Changing a minibinder against a bacterial YbaK/prolyl-tRNA synthetase associated region

Target sequence: MNDIYKILKDLGISFKEYNHPAVFTVEEALLHKGEIDGAKIKNLFLRNKKGDKHFLFITDAFKDIDLKKLSEVTGERKLGFASLERLQKYLKLTPGSVSPLGIINDVSKEVTILLDKELLYNNDKLNFHPNINTSTIQISKDDFYKFLRWAGNEVKEIEI

Starting binder: SLKELFLEFKKEFGLTEEEFNYLYDKFSKNFEKNKGEDTTDYTFFEQTYDEILYRLYKKRKEQ

The two are predicted to dock like this:
């Protein structure tokens, strides 16, 4: 059983769930994502240059990202994409299932969540994978903050 | 290589030449701008896969 559903329930977080096939064609994938309101999100798993700090950057799927600027805003030296091996190590996620809900697997609270302020300002509902790529759940922004407070990871809201 | 990954994506999603060129040009520039020592073309492609899909959707919707 996927632990995230139990955790959301125990926290009193309501959610809508949309089951869909893993992406096989653009039309199928885009129709499923296009029918769900709320933010279309991308999740970038990043590391600093030394490789001892990891970040999960949550932003709008259509936003062009400049990691040099993100590094400057966060005060980190040269952020880069973390390897897929690191993704599995720290979050126990696979590429198609990356979401901030995966921080439940980060028991040592080593991953910092970077939240794009523009995403949060523009949207009241957020769509995430519940750690599997065949489902998407929608939760309110307020309940997302409730989840993050419960998880206890460091959260930085950034303007980029 | 990143091009080989996009050629596989082209086959999988039935991209036109225009769609392929648009996506590949955009994401090869993004890759070169944002890659680090530890970042491979595979890691970049897999971590940006949702954006690639969303950009294709947006381009097709404009038609």
């Amino acid at each position: 059983m996927n632990d995230i559903y139990k955790i959301l329930k125990d926290l009193g977080i309501s959610f809508k769930e949309y089951n869909h096939p893993a992406v096989f064609t653009v039309e199928e994938a885009l129709l499923h994502k296009g029918e769900i309101d709320g933010a279309k999100i991308k999740n970038l798993f990043l590391r600093n240059k030394k490789g001892d700090k990891h970040f999960l950057f949550i932003t709008d799927a259509f936003k062009d990202i400049d990691l040099k600027k993100l590094s400057e805003v966060t005060g980190e030296r040269k952020l880069g994409f973390a390897s897929l091996e690191r993704l599995q190590k720290y979050l126990k996620l696979t590429p198609g299932s990356v979401s901030p809900l995966g921080i439940i697997n980060d028991v040592s609270k080593e991953v910092t969540i970077l939240l794009d302020k523009e995403l949060l300002y523009n949207n009241d509902k957020l769509n995430f994978h519940p750690n599997i790529n065949t489902s998407t759940i929608q939760i309110s922004k307020d309940d997302f903050y409730k989840f993050l407070r419960w998880a206890g990871n460091e959260v930085k809201e950034i303007e980029i | 290589s990143l091009k080989e990954l996009f050629l596989e994506f082209k086959k999988e999603f039935g991209l036109t030449e225009e769609e392929f060129n648009y996506l590949y040009d955009k994401f090869s520039k993004n890759f070169e701008k944002n890659k680090g020592e530890d970042t491979t073309d595979y890691t970049f492609f897999e971590q940006t896969y949702d954006e690639i899909l969303y950009r294709l959707y947006k381009k097709r919707k404009e038609q």

All structures and shifts in binding described here are a computer model's predictions, not measurements.

1. Problem: Leu53, in the binder's third helix, rests against target Val23. What does Leu53→Lys do? Solution: It is predicted to boost binding, and this variant becomes the parent. Lys53 packs against target Val23 and Thr25 and hydrogen-bonds to the backbone of Ala22 and Val23. Lysine probably suits this loop because its carbon chain can pack while its amino tip reaches backbone oxygens.

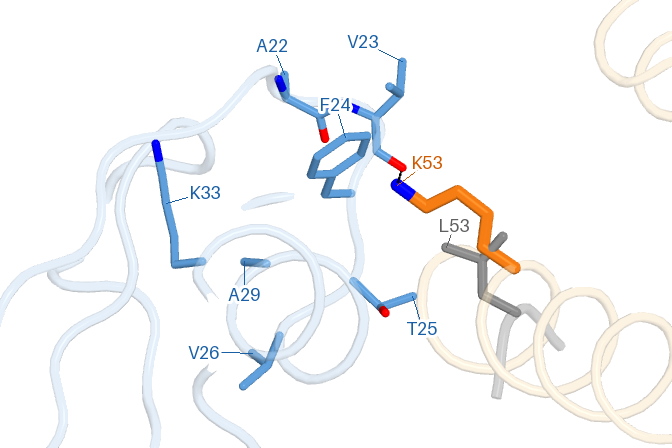
Leu53→Lys beside target Ala22, Val23 and Thr25, with the old side chain gray, the new one orange and target residues blue. Here and below, any dashes link polar atoms that lie close in one sampled model; the text goes by what most predictions agree on, which may be fewer bonds.

2. Problem: Binder Lys53 holds that loop, while Arg55 packs against target Phe62, bonds to its backbone and forms a salt bridge with Asp64. What follows from Lys53→Leu with Arg55→Phe? Solution: The pair is predicted to diminish binding sharply, leaving no reliable placement for the binder. Neither new side chain can make the lost polar bonds, a likely cause, though their shares cannot be separated.

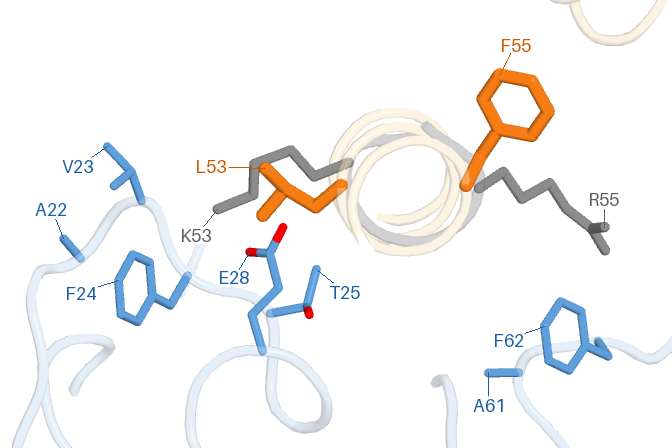
Lys53→Leu and Arg55→Phe overlaid on the parent's pose, near target Val23, Thr25 and Phe62.

3. Problem: Binder Thr43, early in the third helix, only grazes the target from Phe81 to Leu84. How does Thr43→Phe fare? Solution: The model predicts greatly diminished binding and cannot settle on a pose. The space beside these residues may be too tight for an aromatic ring.

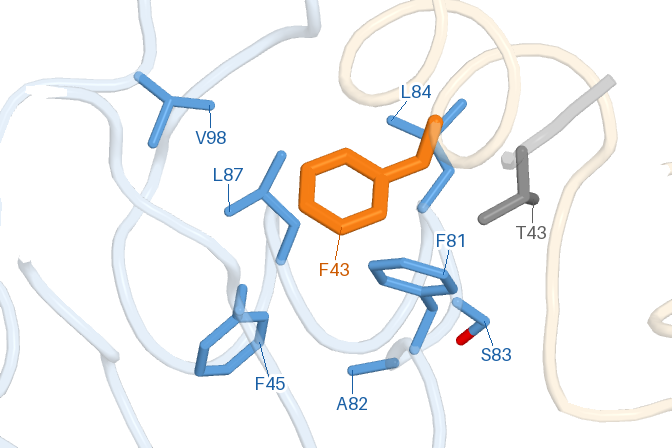
Thr43→Phe near target Phe81, Ala82, Ser83 and Leu84.

4. Problem: Lys26, in the binder's second helix, forms a salt bridge with target Asp64. What happens with Lys26→Leu? Solution: This change is predicted to diminish binding. Leu26 finds no lasting partner, and some packing elsewhere goes, including binder Tyr54 against target Ala61. An uncharged side chain presumably has little to offer the aspartate.

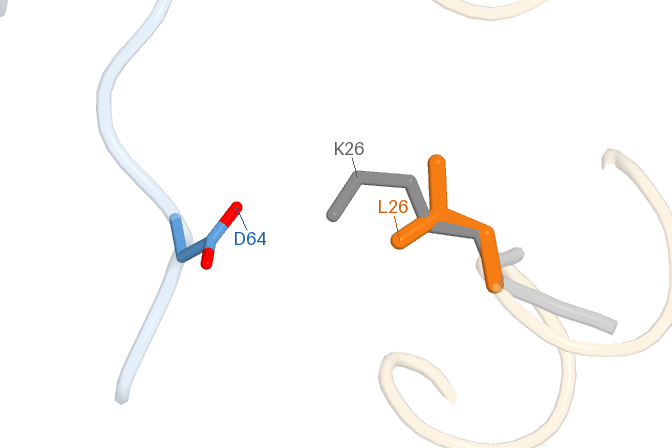
Lys26→Leu near target Asp64.

5. Problem: Binder Asn34, also in the second helix, hydrogen-bonds to the backbone of target Ile65 and Leu67 and packs against Leu67. Is Asn34→His a gain or a loss? Solution: It is predicted to diminish binding severely, and the binder's position becomes uncertain. Histidine can form hydrogen bonds too, but its larger ring probably cannot match the amide's fit to this backbone.

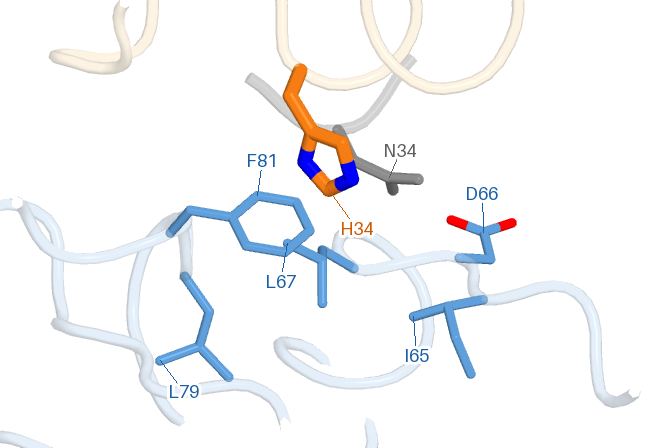
Asn34→His overlaid on the parent's pose, near target Ile65, Asp66 and Leu67.

6. Problem: Binder Lys53 combines packing with backbone hydrogen bonds along target Ala22, Val23 and Thr25. What does Lys53→Phe bring? Solution: Predicted binding is much diminished, with no dependable pose. The ring offers hydrophobic surface but no hydrogen-bond donor, and it may also crowd the loop.

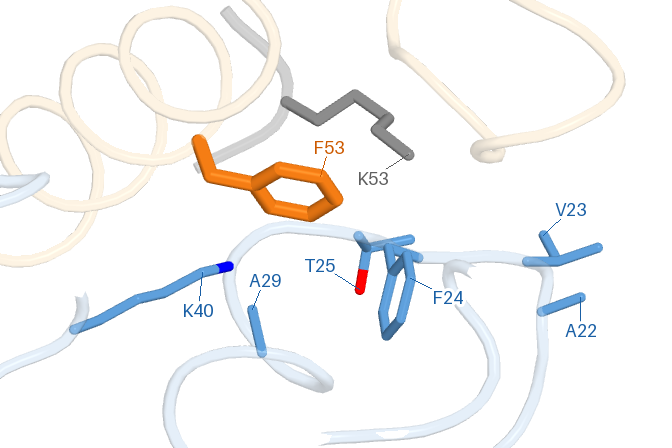
Lys53→Phe near the target loop from Ala22 to Thr25.

7. Problem: Methionine is long and flexible like lysine, but uncharged. How does the binder's Lys53→Met fare at the same target loop? Solution: It is predicted to diminish binding steeply, again without a trustworthy pose. Leucine, phenylalanine and methionine all trail lysine here, which suggests that the charged tip matters more than shape alone.

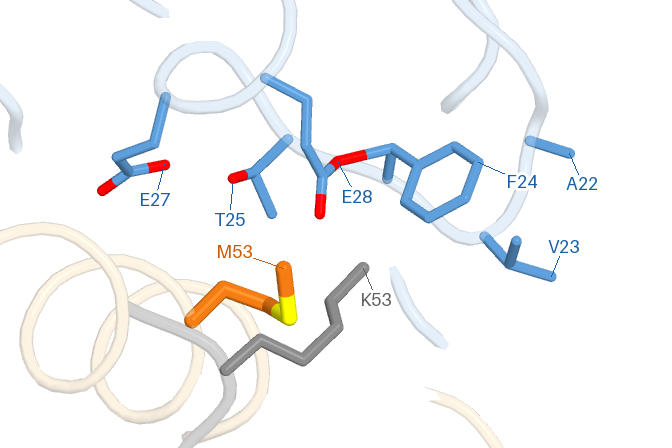
Lys53→Met near target Ala22, Val23, Phe24 and Thr25.

8. Problem: Tyr57, late in the binder's third helix, lies against target Glu28 and Leu31. What is the effect of Tyr57→Glu? Solution: On this parent it is predicted to diminish binding greatly, and no clear docking emerges. In the parent's pose, glutamate would give up the ring's packing and bring negative charge near target Glu28, either of which could hurt.

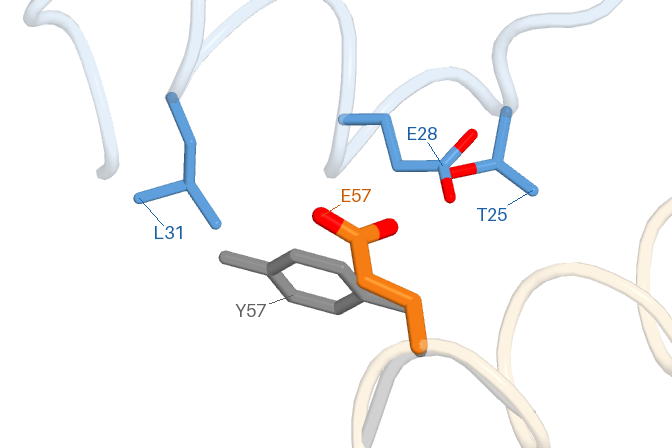
Tyr57→Glu overlaid on the parent's pose, near target Thr25, Glu28 and Leu31.

9. Problem: Next along that helix, binder Lys58 packs against target Phe62. Does Lys58→Arg make a difference? Solution: The change is predicted to boost binding and is carried forward in the new parent. Arg58 still meets Phe62, while binder Thr39 loses a hydrogen bond to the backbone of target Phe81 and binder Tyr54 leaves target Glu27. Arginine's flat guanidinium group may lie better against an aromatic ring, but the contacts alone do not explain the gain.

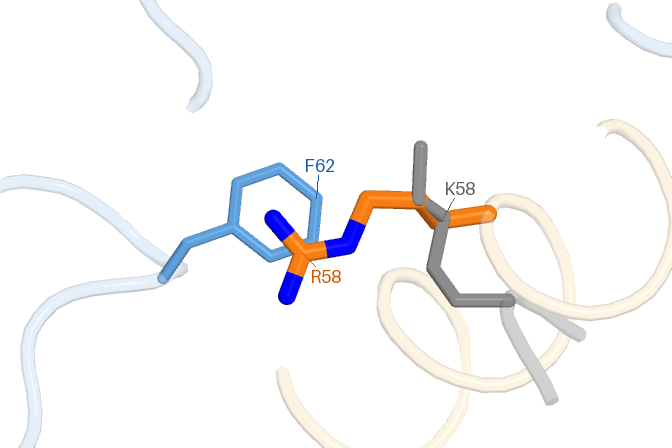
Lys58→Arg beside target Phe62.

10. Problem: Binder Gln47 hydrogen-bonds to the backbone of target Phe45 and Ala82 and packs against Phe45 and Phe81. Binder Tyr54 lies against target Lys40, Ala61 and Phe62. What comes of Gln47→Phe with Tyr54→Arg? Solution: Together they are predicted to diminish binding drastically, and the model cannot place the binder with confidence. Phenylalanine cannot make glutamine's hydrogen bonds, and arginine could be repelled by target Lys40. Either may be responsible.

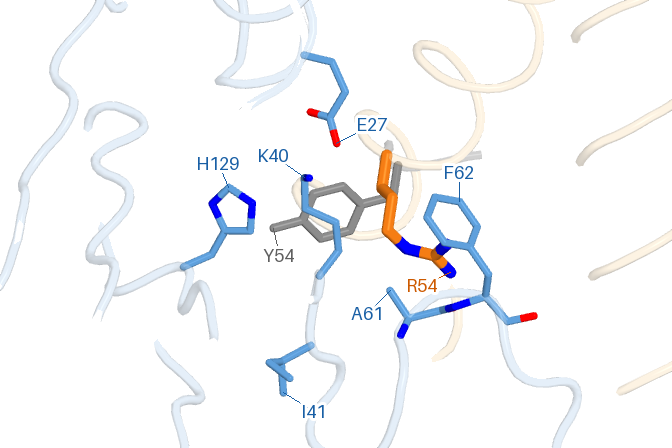
Tyr54→Arg overlaid on the parent's pose, near target Lys40, Ala61 and Phe62.

11. Problem: Glu46, in the binder's third helix, packs against the nonpolar target residues Leu84 and Pro95. How does Glu46→Val perform? Solution: Valine is predicted to diminish binding by a wide margin. It keeps the same partners, and binder Lys53 even gains packing with target Phe24, so the contacts leave the loss unexplained. Valine's lower preference for helices is one possibility.

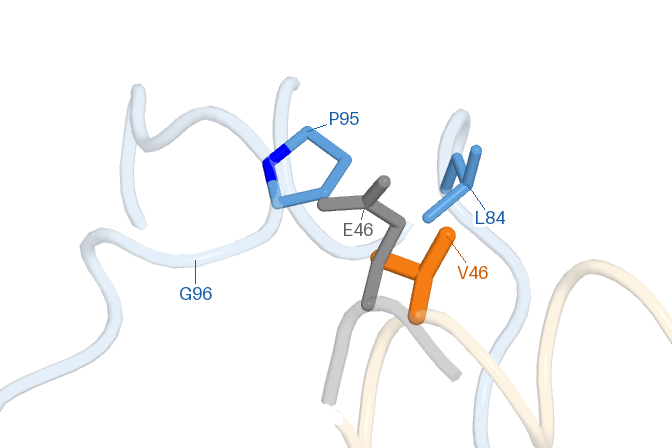
Glu46→Val beside target Leu84, Pro95 and Gly96.

12. Problem: Binder Asp50, midway along the third helix, only brushes target His129. What does Asp50→Asn, which keeps the size but removes the charge, do? Solution: The prediction is heavily diminished binding. The binder shifts, and Asn50 just skims target Gly96. Such light contacts do not account for the effect, though the negative charge may help position the helix.

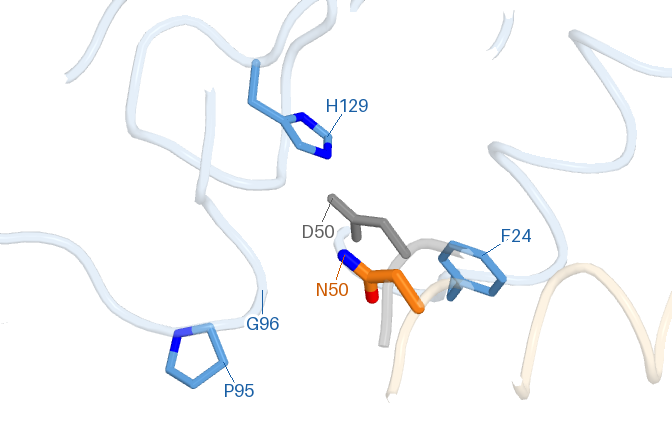
Asp50→Asn near target Pro95, Gly96 and His129.

13. Problem: Lys33, in the binder's second helix, packs against target Asp66 and forms a salt bridge with it. What results from Lys33→Met? Solution: This variant is predicted to diminish binding strongly, and its docking is unresolved. Methionine keeps much of lysine's length but cannot pair with the aspartate, which probably contributes.

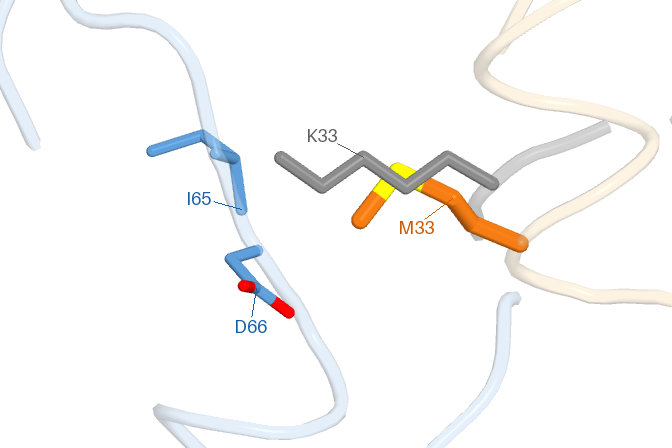
Lys33→Met overlaid on the parent's pose, near target Ile65 and Asp66.

14. Problem: Glutamine is neutral but can donate hydrogen bonds. What happens when the binder's Lys33→Gln puts it in place of the partner of target Asp66? Solution: Predicted binding is greatly diminished. Gln33 makes no persistent contact, although binder Phe13 gains packing with target Val23 and binder Thr39 regains its backbone bond to target Phe81. Polarity alone seems a poor substitute for the charge.

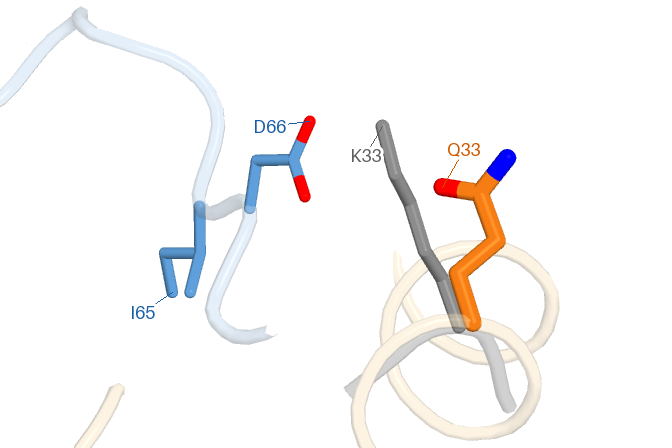
Lys33→Gln near target Ile65 and Asp66.

15. Problem: Binder Lys26 and Lys33 pair with target Asp64 and Asp66, respectively. What do Lys26→Met and Lys33→Ser do together? Solution: They are predicted to diminish binding, though less than either lone change at position 33. Neither new residue holds on to the target, so the lost salt bridges are the likely cost. An unfavorable approach of binder Glu51 to target Asp64 also disappears, which may soften the loss, but neither change can be credited individually.

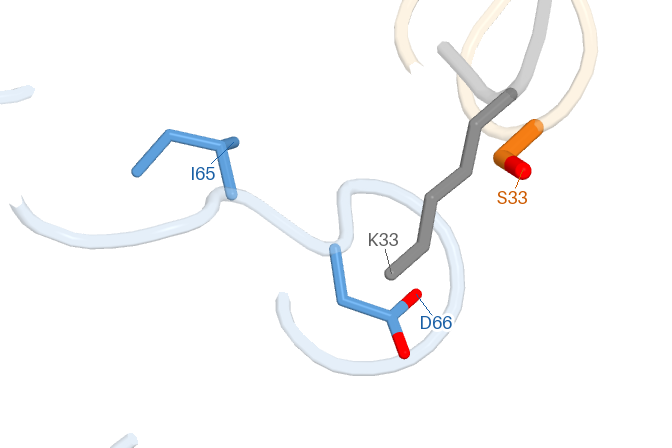
Lys33→Ser near target Ile65 and Asp66.

16. Problem: In the current parent, binder Tyr57 packs against target Glu27, Leu30 and Leu31. What is the outcome of Tyr57→Pro? Solution: Proline is predicted to diminish binding sharply, with no convincing pose. It removes the ring and lacks the backbone NH that a helix needs, so it probably distorts this end of the binder.

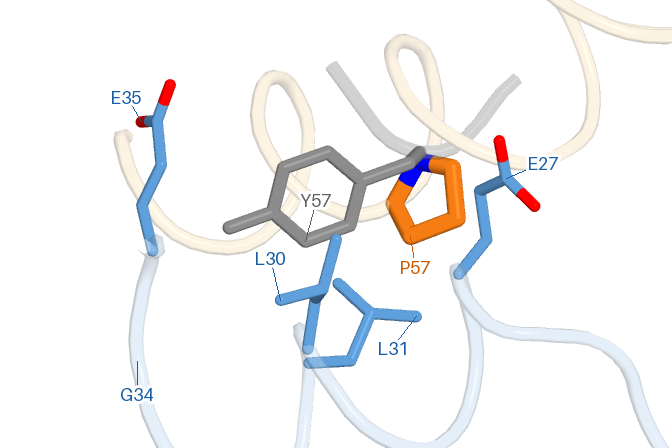
Tyr57→Pro overlaid on the parent's pose, near target Glu27, Leu30 and Leu31.

17. Problem: Binder Phe44 packs against target Phe81, and binder Tyr57 against target Glu27, Leu30 and Leu31. How do Phe44→Ile and Tyr57→Trp fare together? Solution: The model predicts far diminished binding and is unsure where the binder sits. Isoleucine gives up a contact between aromatic rings, while tryptophan may be too bulky for its site. This variant cannot tell those explanations apart.

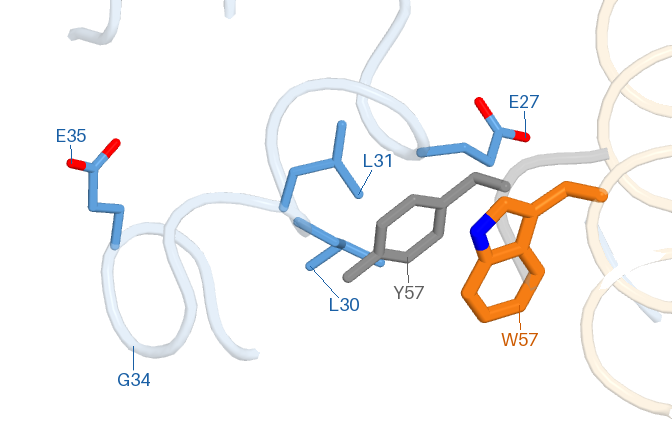
Tyr57→Trp near target Glu27, Leu30 and Leu31.

18. Problem: Binder Lys26 pairs with target Asp64, and Arg60, near the end of the binder's third helix, lightly touches target Glu28. What follows from Lys26→Arg with Arg60→Gly? Solution: The combination is predicted to diminish binding severely. Arg26 preserves the salt bridge, Gly60 makes no lasting contact, and binder Thr39 recovers its bond to the backbone of target Phe81. Glycine loosening the helix is a plausible cause, but neither change is tested alone.

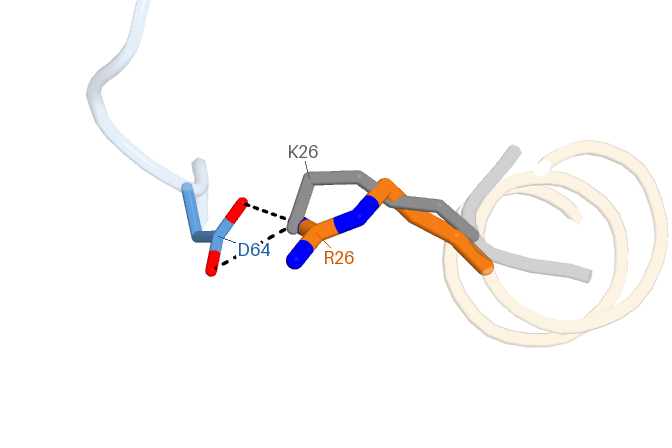
Lys26→Arg beside target Asp64.

19. Problem: Asn30, in the binder's second helix, barely reaches target Ile65, while binder Tyr57 rests on target Glu27, Leu30 and Leu31. What do Asn30→Leu and Tyr57→Glu do together? Solution: They are predicted to boost binding, and both are kept. The pose shifts, with binder Leu30 packing against target Asp64, and binder Glu57 packing against target Phe24 and forming a salt bridge with Lys40. Binder Asn34 adds packing with target Ile65, while binder Thr48 leaves target Phe81. Tyr57→Glu alone fared very poorly on an earlier parent, so its value seems to depend on context. Leu30 may favor a pose that gives the glutamate a positive partner, although Arg58 is also new since that test.

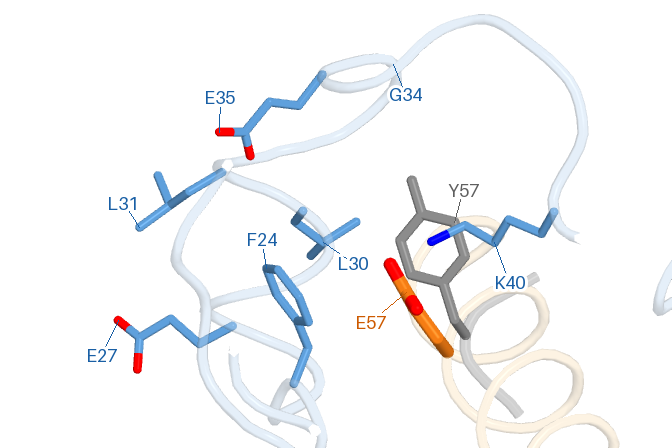
Tyr57→Glu near target Phe24, Glu27, Leu30 and Lys40.

Variant 19 is the best design overall. It carries Asn30→Leu, Leu53→Lys, Tyr57→Glu and Lys58→Arg, and is predicted to bind far better than the starting binder, through a confidently modelled interface.

Final binder: SLKELFLEFKKEFGLTEEEFNYLYDKFSKLFEKNKGEDTTDYTFFEQTYDEIKYRLERKRKEQ

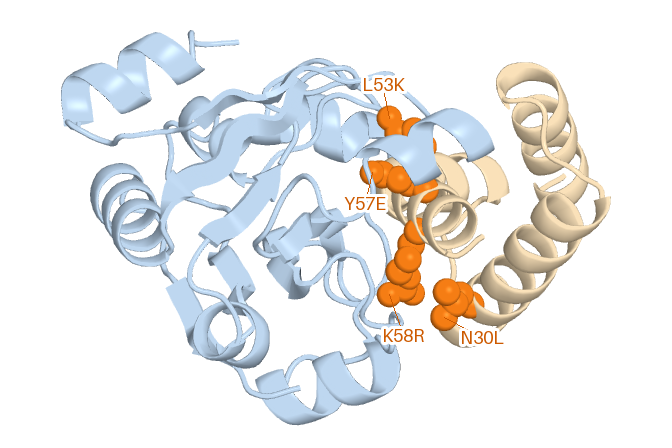
The final complex, with the target pale blue, the binder pale orange and side chains that differ from the start as orange spheres.

What does this target want from a binder? The predictions favor positive side chains facing its aspartates, with binder Lys26 and Arg55 at Asp64 and binder Lys33 at Asp66. They favor amides that fit its backbone, with binder Asn34 at Ile65 and Leu67 and binder Gln47 at Phe45 and Ala82. Lysine is the preferred residue tried at binder position 53, although in the final pose it only packs against target Val23.

Around target Phe62, the predictions favor arginine at binder position 58, alongside Tyr54, and binder Phe44 supplies aromatic packing against target Phe81. The support for Phe44, Gln47, Tyr54 and Arg55 comes only from their contacts and from paired changes. Binder Glu57 is favored in the company of Leu30, where it reaches target Lys40, which also meets binder Tyr54. Binder Asp38 and Glu51 pair with target Arg47 and Lys42 in the final model, though neither is tested.

The predictions argue against neutral replacements at binder positions 26, 33, 50 and 53, against valine at 46, and against rings at 34 and 43. Proline, and possibly glycine, is best kept out of the third helix. Light contact is no guarantee that a position is free to change, as binder Thr43 and Asp50 show.